The target is a transcriptional regulator from Halorussus, possibly just one domain of it.

Target sequence: MVNLDPHPSNRDEQPSEEDFASAVEYLDTATTTVAERVGCGYDSAYYYLNKLEEDGVVRSEKIGNSLVWHAD

Starting antibody Fv, with heavy (HC) and light (LC) chains each numbered sequentially: VH: QVQLVQSGAEVKKPGASVKVSCKASGYNVTFYSIHWVRQAPGQGLEWMGTIDLKHGVTNYAQKFQGRVSMTRDTSTSTVYMELSSLRYEDTAVYYCARLAEPDFSSGSFYPGLGLAYWGQGTLVTVSS VL: QSVLTQPASVSGSPGQSITISCTGTSSDVGDYNYVSWYQQHPGKAPKLMIYEVSKRPSGVSSRFSGSKSGNTASLTISGLQAEDEADYYCFSSYGFPPSVFGGGTKLTVL

Predicted starting complex, target first:
Amino acid sequence: MVNLDPHPSNRDEQPSEEDFASAVEYLDTATTTVAERVGCGYDSAYYYLNKLEEDGVVRSEKIGNSLVWHAD
Amino acid sequence: QVQLVQSGAEVKKPGASVKVSCKASGYNVTFYSIHWVRQAPGQGLEWMGTIDLKHGVTNYAQKFQGRVSMTRDTSTSTVYMELSSLRYEDTAVYYCARLAEPDFSSGSFYPGLGLAYWGQGTLVTVSS
Amino acid sequence: QSVLTQPASVSGSPGQSITISCTGTSSDVGDYNYVSWYQQHPGKAPKLMIYEVSKRPSGVSSRFSGSKSGNTASLTISGLQAEDEADYYCFSSYGFPPSVFGGGTKLTVL
């Protein structure tokens, strides 16, 4: 488990794939919320979450026009 | 090798709708959204919204809410932007674009991305 | 939707440096590094020149540089050349709607 910093401006380290995985494990949540928790832009979060899904670490579910991420 | 290839120019009457396509190739389309940007003659760039290819999740600029609909066809890696209730002011070149690949090695705490790849543009003319 | 304010035009002579400003809010510019810059020649699609405030994509001349101070991002072009004459746009891609372009700046090389 990587350290999740809820305030992006306080991070001294670059986000890693493990940061995205841990954000999803902590909360089943939307891409925007993962991005805020990790401290990056939406498109960066979207990219890495889909990469993690391709690797079987997380999975996505579309609910209406929202995309929710779940830990596997 | 990233390519975004758009459909051809269109002429429409006021009150009609137009649907512009953007076919993506040369990359893993499931990792990215497609942005739509338009430019009226002699005017600046105007961001319209995004759609992702994998799930069809959309985000629209407030100005276009209610008139724009973005959809996709995953089997052809194609996204569509439809603008309804056309006015003369909707005459513009419509672009699709994709962001650059993320790179956290840059030392930034808040990495942002630029629109690195652009389609060739689609001229939509609204005239009587 | 947010507004990014750019000067309507700037000019310079060949060999000089010029700077184009882009002023927005703390969320669009000041707090985050989501500003990018685009060059557009007439009849062509925009070209990404700078992303993440100050980074250059591969193939972009080091004559182009970016920075920010407070809520103002800046694009600087050194060693100005005739082919730099174009329109320049800033863009804020925070990744949450809304994303927004600046109004654009016409650069004239005299």
């Amino acid at each position: 488990m990587v350290n999740l910093d809820p305030h992006p401006s306080n991070r001294d380290e670059q986000p890693s794939e493990e940061d995205f995985a841990s954000a999803v494990e902590y909360l089943d949540t939307a891409t925007t919320t993962v991005a805020e928790r990790v401290g990056c832009g939406y498109d960066s979060a979207y990219y890495y979450l889909n990469k993690l899904e391709e690797d079987g670490v997380v999975r996505s579910e579309k609910i209406g026009n929202s995309l929710v991420w779940h830990a596997d | 090798q990233v390519q975004l290839v758009q459909s051809g120019a269109e002429v429409k009457k006021p009150g009609a709708s137009v649907k512009v396509s953007c076919k993506a190739s040369g990359y893993n389309v499931t990792f990215y959204s497609i942005h739509w940007v338009r430019q009226a003659p002699g005017q600046g760039l105007e961001w319209m919204g995004t759609i992702d290819l994998k799930h069809g999740v959309t985000n629209y600029a407030q100005k276009f809410q209610g008139r724009v609909s973005m959809t996709r066809d995953t089997s052809t890696s194609t996204v569509y932007m439809e603008l309804s209730s056309l006015r003369y002011e909707d005459t513009a070149v419509y672009y699709c674009a994709r962001l650059a690949e993320p790179d956290f090695s840059s030392g930034s705490f808040y990495p942002g991305l630029g629109l690195a790849y652009w389609g060739q543009g689609t001229l939509v003319t609204v005239s009587s | 939707q947010s507004v990014l304010t750019q000067p309507a035009s700037v000019s310079g002579s060949p060999g000089q440096s010029i700077t184009i400003s882009c002023t927005g809010t703390s969320s669009d510019v000041g707090d985050y590094n989501y500003v990018s810059w685009y060059q557009q020649h007439p009849g062509k699609a925009p070209k990404l020149m700078i992303y993440e405030v100050s980074k250059r994509p591969s193939g972009v001349s080091s004559r182009f540089s970016g920075s920010k101070s407070g809520n103002t991002a800046s694009l600087t072009i050194s060693g100005l050349q005739a082919e730099d004459e174009a329109d320049y746009y800033c863009f804020s891609s925070y990744g949450f709607p809304p994303s927004v372009f600046g109004g654009g700046t016409k650069l004239t090389v005299l």

All structures and binding effects described here are computed, not measured.

## Step 1: HC 54 and 110

HC K54 hydrogen-bonds to target N50 and forms a salt bridge with E53, while HC Y110 grazes target G39. What does HC K54R + HC Y110V do?

Prediction: The modelled interaction holds steady, so the starting design remains the parent. Arginine keeps both of lysine's links, suggesting that either positive side chain serves. HC V110 only brushes target C40 and S44.

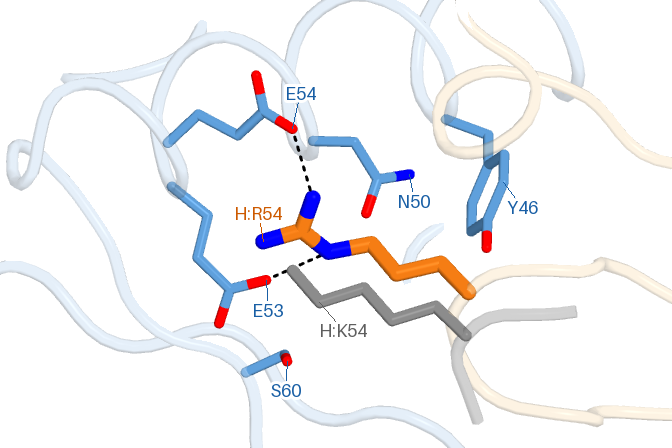
HC K54R near target N50 and E53, with the old side chain gray, the new one orange and target residues blue. Dashes in these pictures mark polar contacts in a single prediction; the text follows the consensus of the predictions, so the two can differ.

## Step 2: HC 31 and 109

HC F31 lies against target Y47, N50, K51 and E54, and HC F109 against target R11 and D12. How does HC F31P + HC F109G fare?

Prediction: The modelled interaction is about the same, and the parent stays. Proline retains only target Y47, while the glycine backbone hydrogen-bonds to target Y48. Neither ring seems essential.

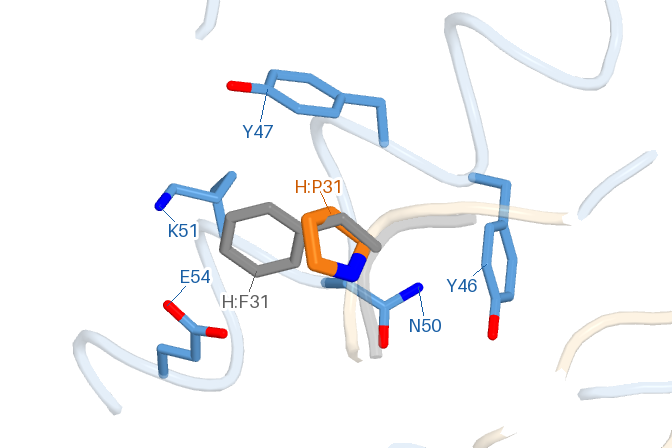
HC F31P near target Y47, N50, K51 and E54.

## Step 3: HC 30 and LC 95

HC T30 skims target Y46 and N50, and LC G95 has no lasting contact. What follows from HC T30Y + LC G95Y?

Prediction: The modelled interaction hardly moves, and neither swap is kept. HC Y30 remains peripheral. LC Y95 meets target E36 and makes a backbone hydrogen bond with Y42, but LC Y34 loses its bond to target G41, perhaps cancelling the benefit.

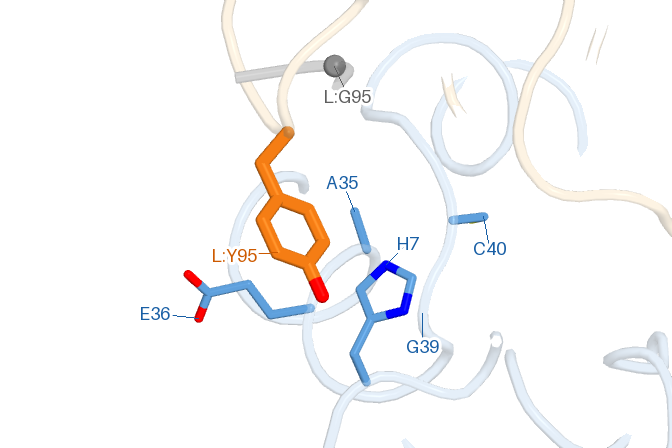
LC G95Y near target A35 and E36, with the old binder laid onto the new pose.

## Step 4: HC 58 and 102

HC T58 hydrogen-bonds to target N65 through both backbone and side chain. HC P102 rests against target Y47 and Y48. What happens with HC T58N + HC P102K?

Prediction: The modelled interaction gets much weaker, and the parent stays. No reliable pose emerges, so the new contacts are unknown. Replacing a rigid proline with a long, charged lysine may disrupt the fit against the tyrosines, but either swap could be responsible.

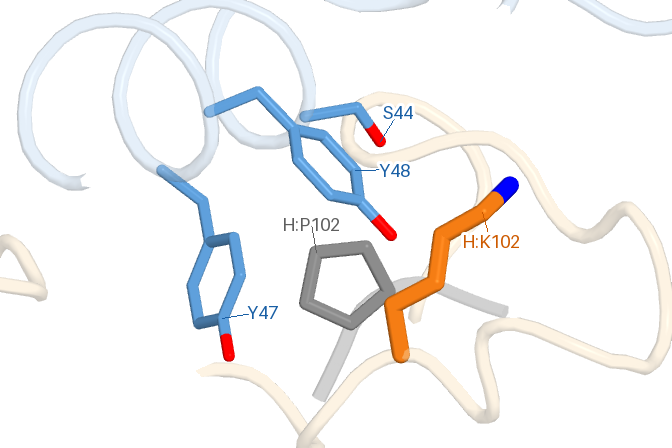
HC P102K near target S44, Y47 and Y48, with the variant laid onto the parent's pose.

## Step 5: HC 106 and 109

HC S106 makes no consistent contact, while HC F109 leans on target R11 and D12. Does HC S106L + HC F109N matter?

Prediction: The modelled interaction stays level, and the parent is retained. Leucine finds no partner, and asparagine only grazes target Q14. Again, the ring at HC 109 looks dispensable.

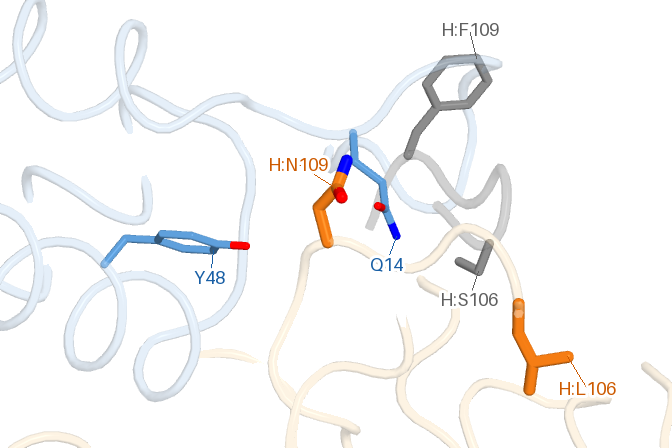
HC F109N + HC S106L near target Q14 and Y48, with the old binder laid onto the new pose.

## Step 6: HC 30 and 110

HC T30 lightly touches target Y46 and N50, as HC Y110 does target G39. What comes of HC T30M + HC Y110I?

Prediction: The modelled interaction is essentially unchanged, as is the parent. Both new side chains make the same faint contacts, probably too few for their greasy surfaces to help.

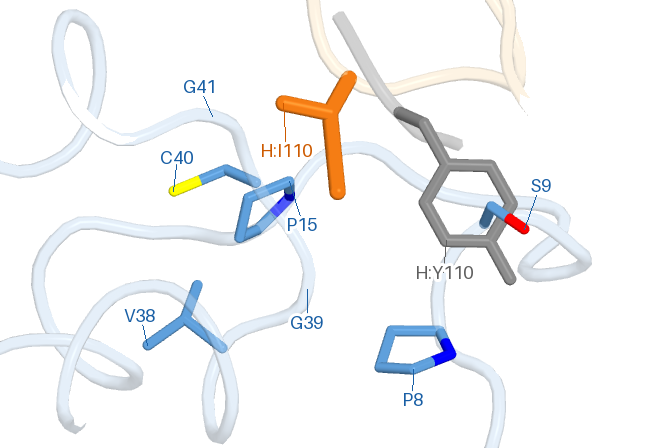
HC Y110I near target V38, G39 and C40.

## Step 7: HC 31 and LC 95

HC F31 covers target Y47, N50, K51 and E54, while LC G95 has no regular partner. What about HC F31H + LC G95S?

Prediction: No real change appears in the modelled interaction, and both swaps are dropped. Histidine keeps most of the packing and hydrogen-bonds to target E54, while serine makes no stable contact. HC H35 gains a bond to target D43 and LC Y34 loses one to target G41, possibly an even trade.

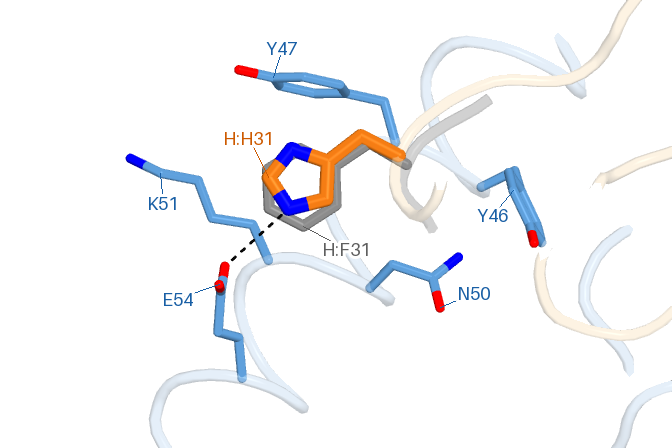
HC F31H near target Y47, N50, K51 and E54.

## Step 8: HC 31 and 108

HC F31 sits on the target helix from Y47 to E54, and HC S108 has no lasting contact. Where does HC F31G + HC S108Y lead?

Prediction: The modelled interaction is comparable, so the parent stands. Glycine barely reaches the helix, but HC T30 now meets target N50 and the new tyrosine meets target D12. These additions may offset the missing ring.

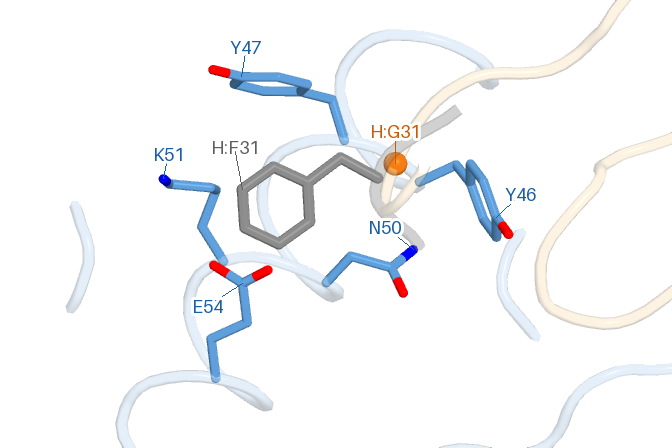
HC F31G near target Y46, Y47 and N50.

## Step 9: HC 32 and 109

HC Y32 packs against target Y47, and HC F109 against target R11 and D12. What is the effect of HC Y32M + HC F109G?

Prediction: The modelled interaction remains much as it was, and the parent continues. Methionine still reaches target Y47, so this contact apparently needs no aromatic ring. Glycine has no stable partner.

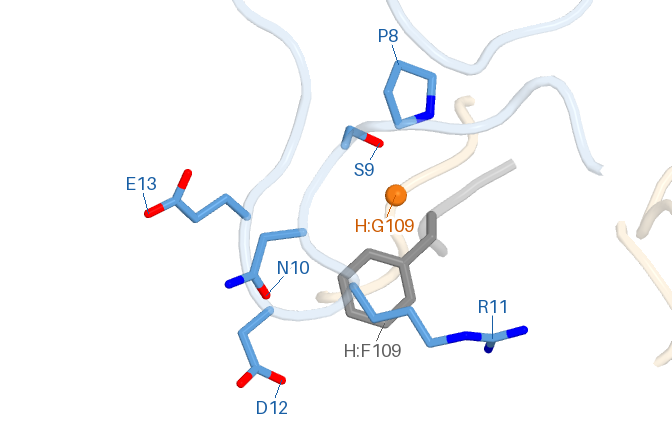
HC F109G near target R11, D12 and E13.

## Step 10: HC 104 and 107

HC F104 contacts target Q14 and Y48, and HC G107 brushes target Q14. How does HC F104Y + HC G107D compare?

Prediction: The modelled interaction is about equal, and neither swap is adopted. Tyrosine holds on to target Y48 but loses Q14, and aspartate finds no partner. The added polar groups seem to offer little here.

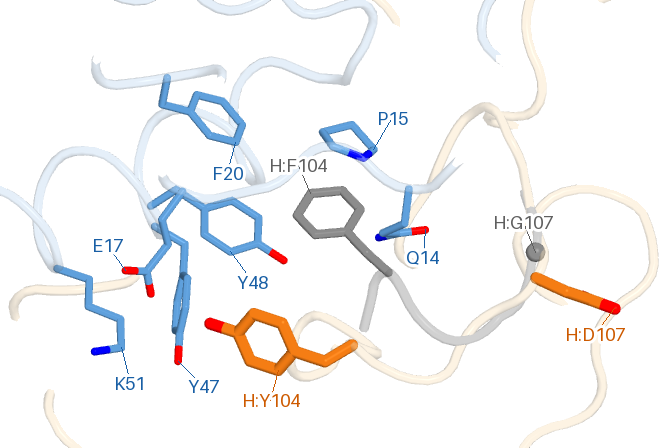
HC F104Y + HC G107D near target Q14 and Y48.

## Step 11: HC 33 and LC 95

HC S33, in CDR-H1, just reaches target D43 and Y46, while LC G95 makes no consistent contact. What does HC S33V + LC G95S bring?

Prediction: The modelled interaction gets stronger, and both swaps enter the parent. The pose shifts, and valine nestles against target Y42 and Y46. HC H35 packs against and hydrogen-bonds to target D43, and HC F109 makes a backbone bond with target P15.

Valine's branched, nonpolar side chain plausibly suits the tyrosine rings better than serine. LC S95 still lacks a partner and brought no gain in step 7, which points toward valine without isolating it.

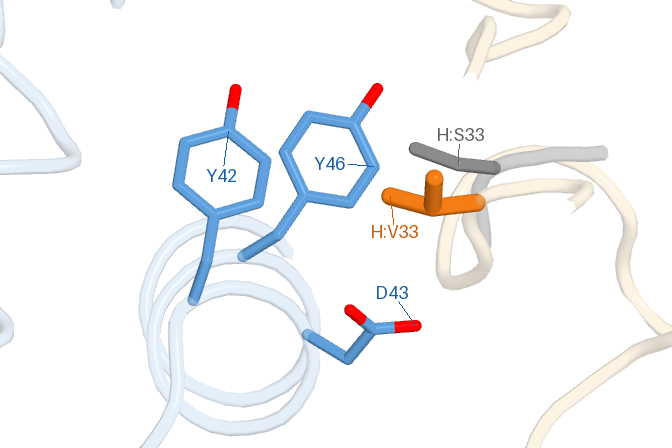
HC S33V near target Y42, D43 and Y46.

## Step 12: HC 31 and 58

HC F31 still spans target Y47, N50, K51 and E54, and HC T58 bonds twice to target N65. What results from HC F31S + HC T58K?

Prediction: The modelled interaction gets weaker, so the parent is kept. Serine touches only target Y47, and lysine retains only the backbone bond to target N65. HC F109 also loses its bond to target P15. Small residues at HC 31 were tolerated earlier, making the loss of threonine the likelier cause, though the pose has since shifted.

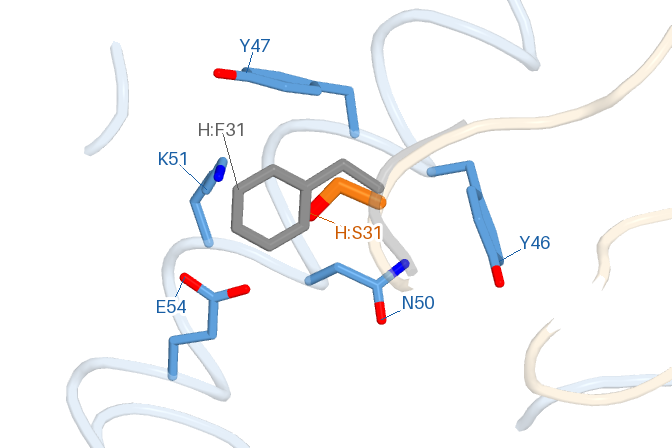
HC F31S near target Y47, N50, K51 and E54.

## Step 13: HC 110 and LC 96

HC Y110 now lies against target Q14, and its backbone bonds to Y48. LC F96 rests on target T32 and Y42. Does HC Y110L + LC F96Y make a difference?

Prediction: The modelled interaction shows little change, and the parent carries on. Leucine only skims target Q14 and S44, and the new tyrosine keeps target T32 but not Y42. The contacts do not explain why these losses cost so little.

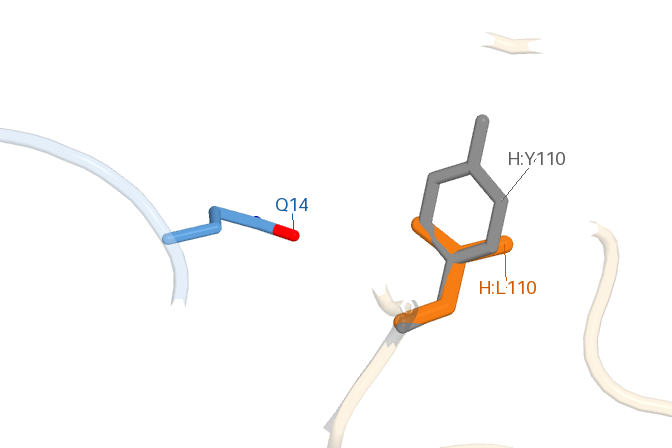
HC Y110L near target Q14.

## Step 14: HC 31 and 99

HC F31 packs against target Y47, N50, K51 and E54, and HC L99 against target D43. How does HC F31R + HC L99I turn out?

Prediction: The modelled interaction gets stronger, and this becomes the parent. Arginine packs against target Y47 and K51, hydrogen-bonds to Y47 and forms a salt bridge with E54. HC N28 also regains a bond to target E54, while isoleucine keeps the D43 contact.

Arginine's long stem can replace some of the ring's packing while its positive tip pairs with glutamate, which no other residue tried here offers. That is a likely explanation, although isoleucine may contribute.

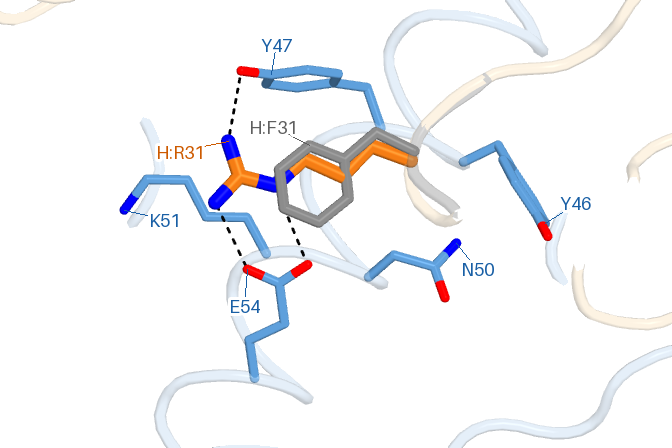
HC F31R near target Y47, K51 and E54.

## Step 15: HC 30 and LC 94

HC T30 now hydrogen-bonds to target E54, and LC Y94 has no regular partner. What happens with HC T30F + LC Y94R?

Prediction: The modelled interaction stays about level, and the parent is unchanged. Phenylalanine has no hydroxyl and loses the bond to target E54. LC R94 adds a backbone bond with target Y42, and LC S95 meets target A35 and E36, so gains and losses may balance.

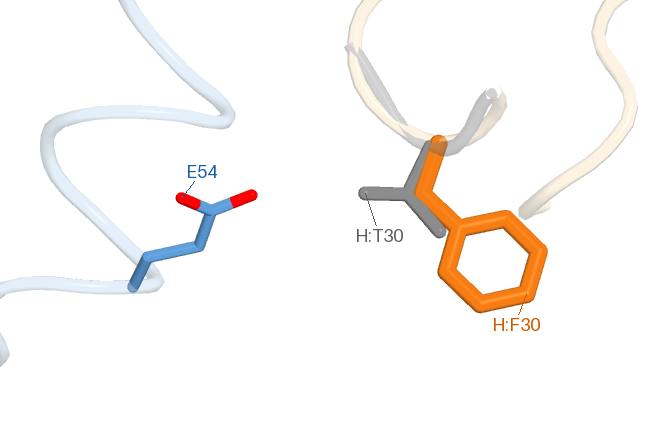
HC T30F near target E54.

## Step 16: HC 32 and 58

HC Y32 leans on target Y47, and HC T58 makes two hydrogen bonds to target N65. What follows from HC Y32W + HC T58V?

Prediction: The modelled interaction gets weaker, and both swaps are discarded. Tryptophan still contacts target Y47, but HC K54 loses its bond to target N50. Valine resembles threonine without the hydroxyl and keeps only the backbone bond to target N65. All three variants replacing HC T58 do worse, hinting that threonine matters, though each carries a second swap.

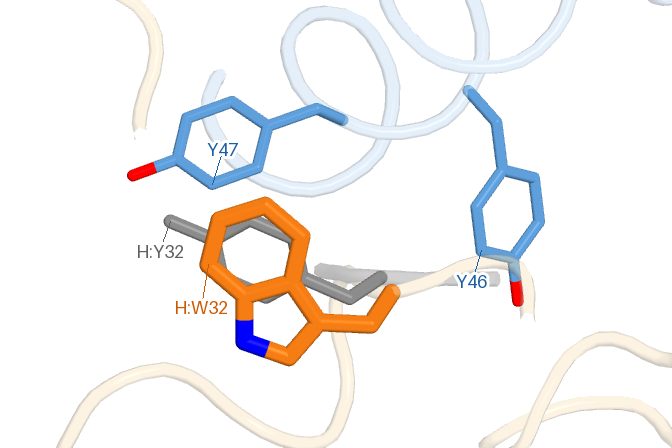
HC Y32W near target Y46 and Y47.

## Step 17: HC 113 and LC 93

HC L113, in CDR-H3, grazes target S44, and LC S93 grazes target G41. What does HC L113P + LC S93G do?

Prediction: The modelled interaction gets stronger, and both swaps join the parent. Proline still only brushes target S44, and glycine has no lasting contact. Elsewhere, HC E101 packs against and hydrogen-bonds to target Y47, and HC P102 meets target S44, while some packing is lost, including HC V33 against target Y42. The effect is probably indirect, through loop shape, and cannot be assigned to either swap.

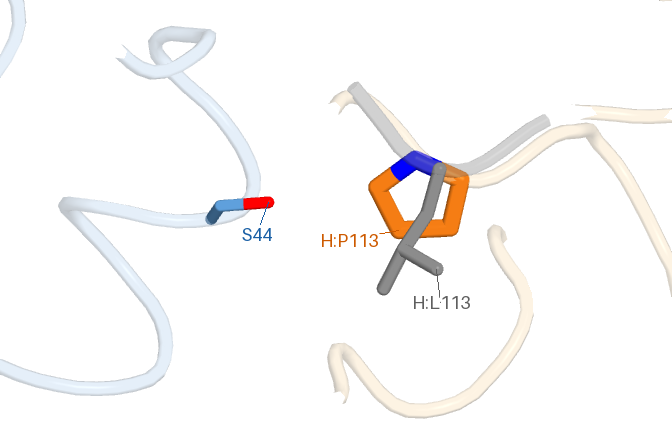
HC L113P near target S44.

## The best design

The best design carries HC F31R + HC S33V + HC L99I + HC L113P + LC S93G + LC G95S. Its modelled interaction is much stronger than the starting design's, and its interface is confidently predicted.

Final sequence: VH: QVQLVQSGAEVKKPGASVKVSCKASGYNVTRYVIHWVRQAPGQGLEWMGTIDLKHGVTNYAQKFQGRVSMTRDTSTSTVYMELSSLRYEDTAVYYCARIAEPDFSSGSFYPGPGLAYWGQGTLVTVSS VL: QSVLTQPASVSGSPGQSITISCTGTSSDVGDYNYVSWYQQHPGKAPKLMIYEVSKRPSGVSSRFSGSKSGNTASLTISGLQAEDEADYYCFSGYSFPPSVFGGGTKLTVL

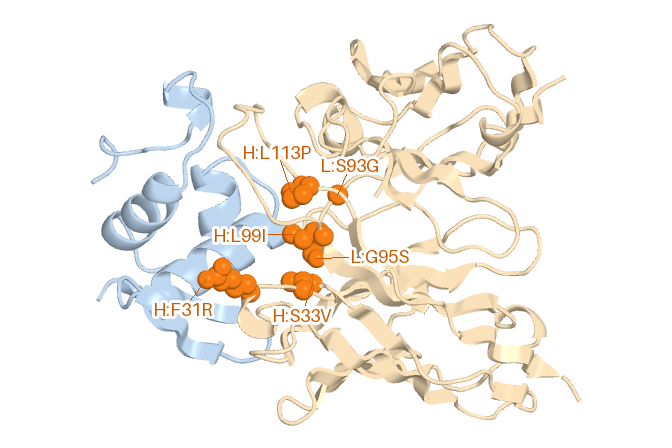
The final complex, with the target pale blue, the binder pale orange and side chains that differ from the start as orange spheres.

## What this target wants

The predictions favor close coverage of the target helix from Y42 to E54. Its tyrosines suit nonpolar packing: a compact valine at HC 33 against Y46, proline at HC 102 against Y47 and Y48, and aromatic rings at HC 104 and LC 96 against Y48 and Y42, respectively.

Polar partners complete the modelled fit. Positive side chains at HC 31 and HC 54 pair with target E54 and E53. HC H35, HC D52 and HC E101 hydrogen-bond to target D43, Y46 and Y47, respectively. Beside the helix, HC H55 and HC T58 hold target S60, K62 and N65, although the final model shows only threonine's backbone bond. Proline at HC 113 with glycine at LC 93 is also favored, perhaps for loop shape.

The predictions argue against replacing HC T58 or putting lysine at HC 102, bearing in mind that these swaps were only tested in pairs. They show little reward for extra bulk at HC 30, 106 or 108, or for the swaps tried at HC 109 and 110.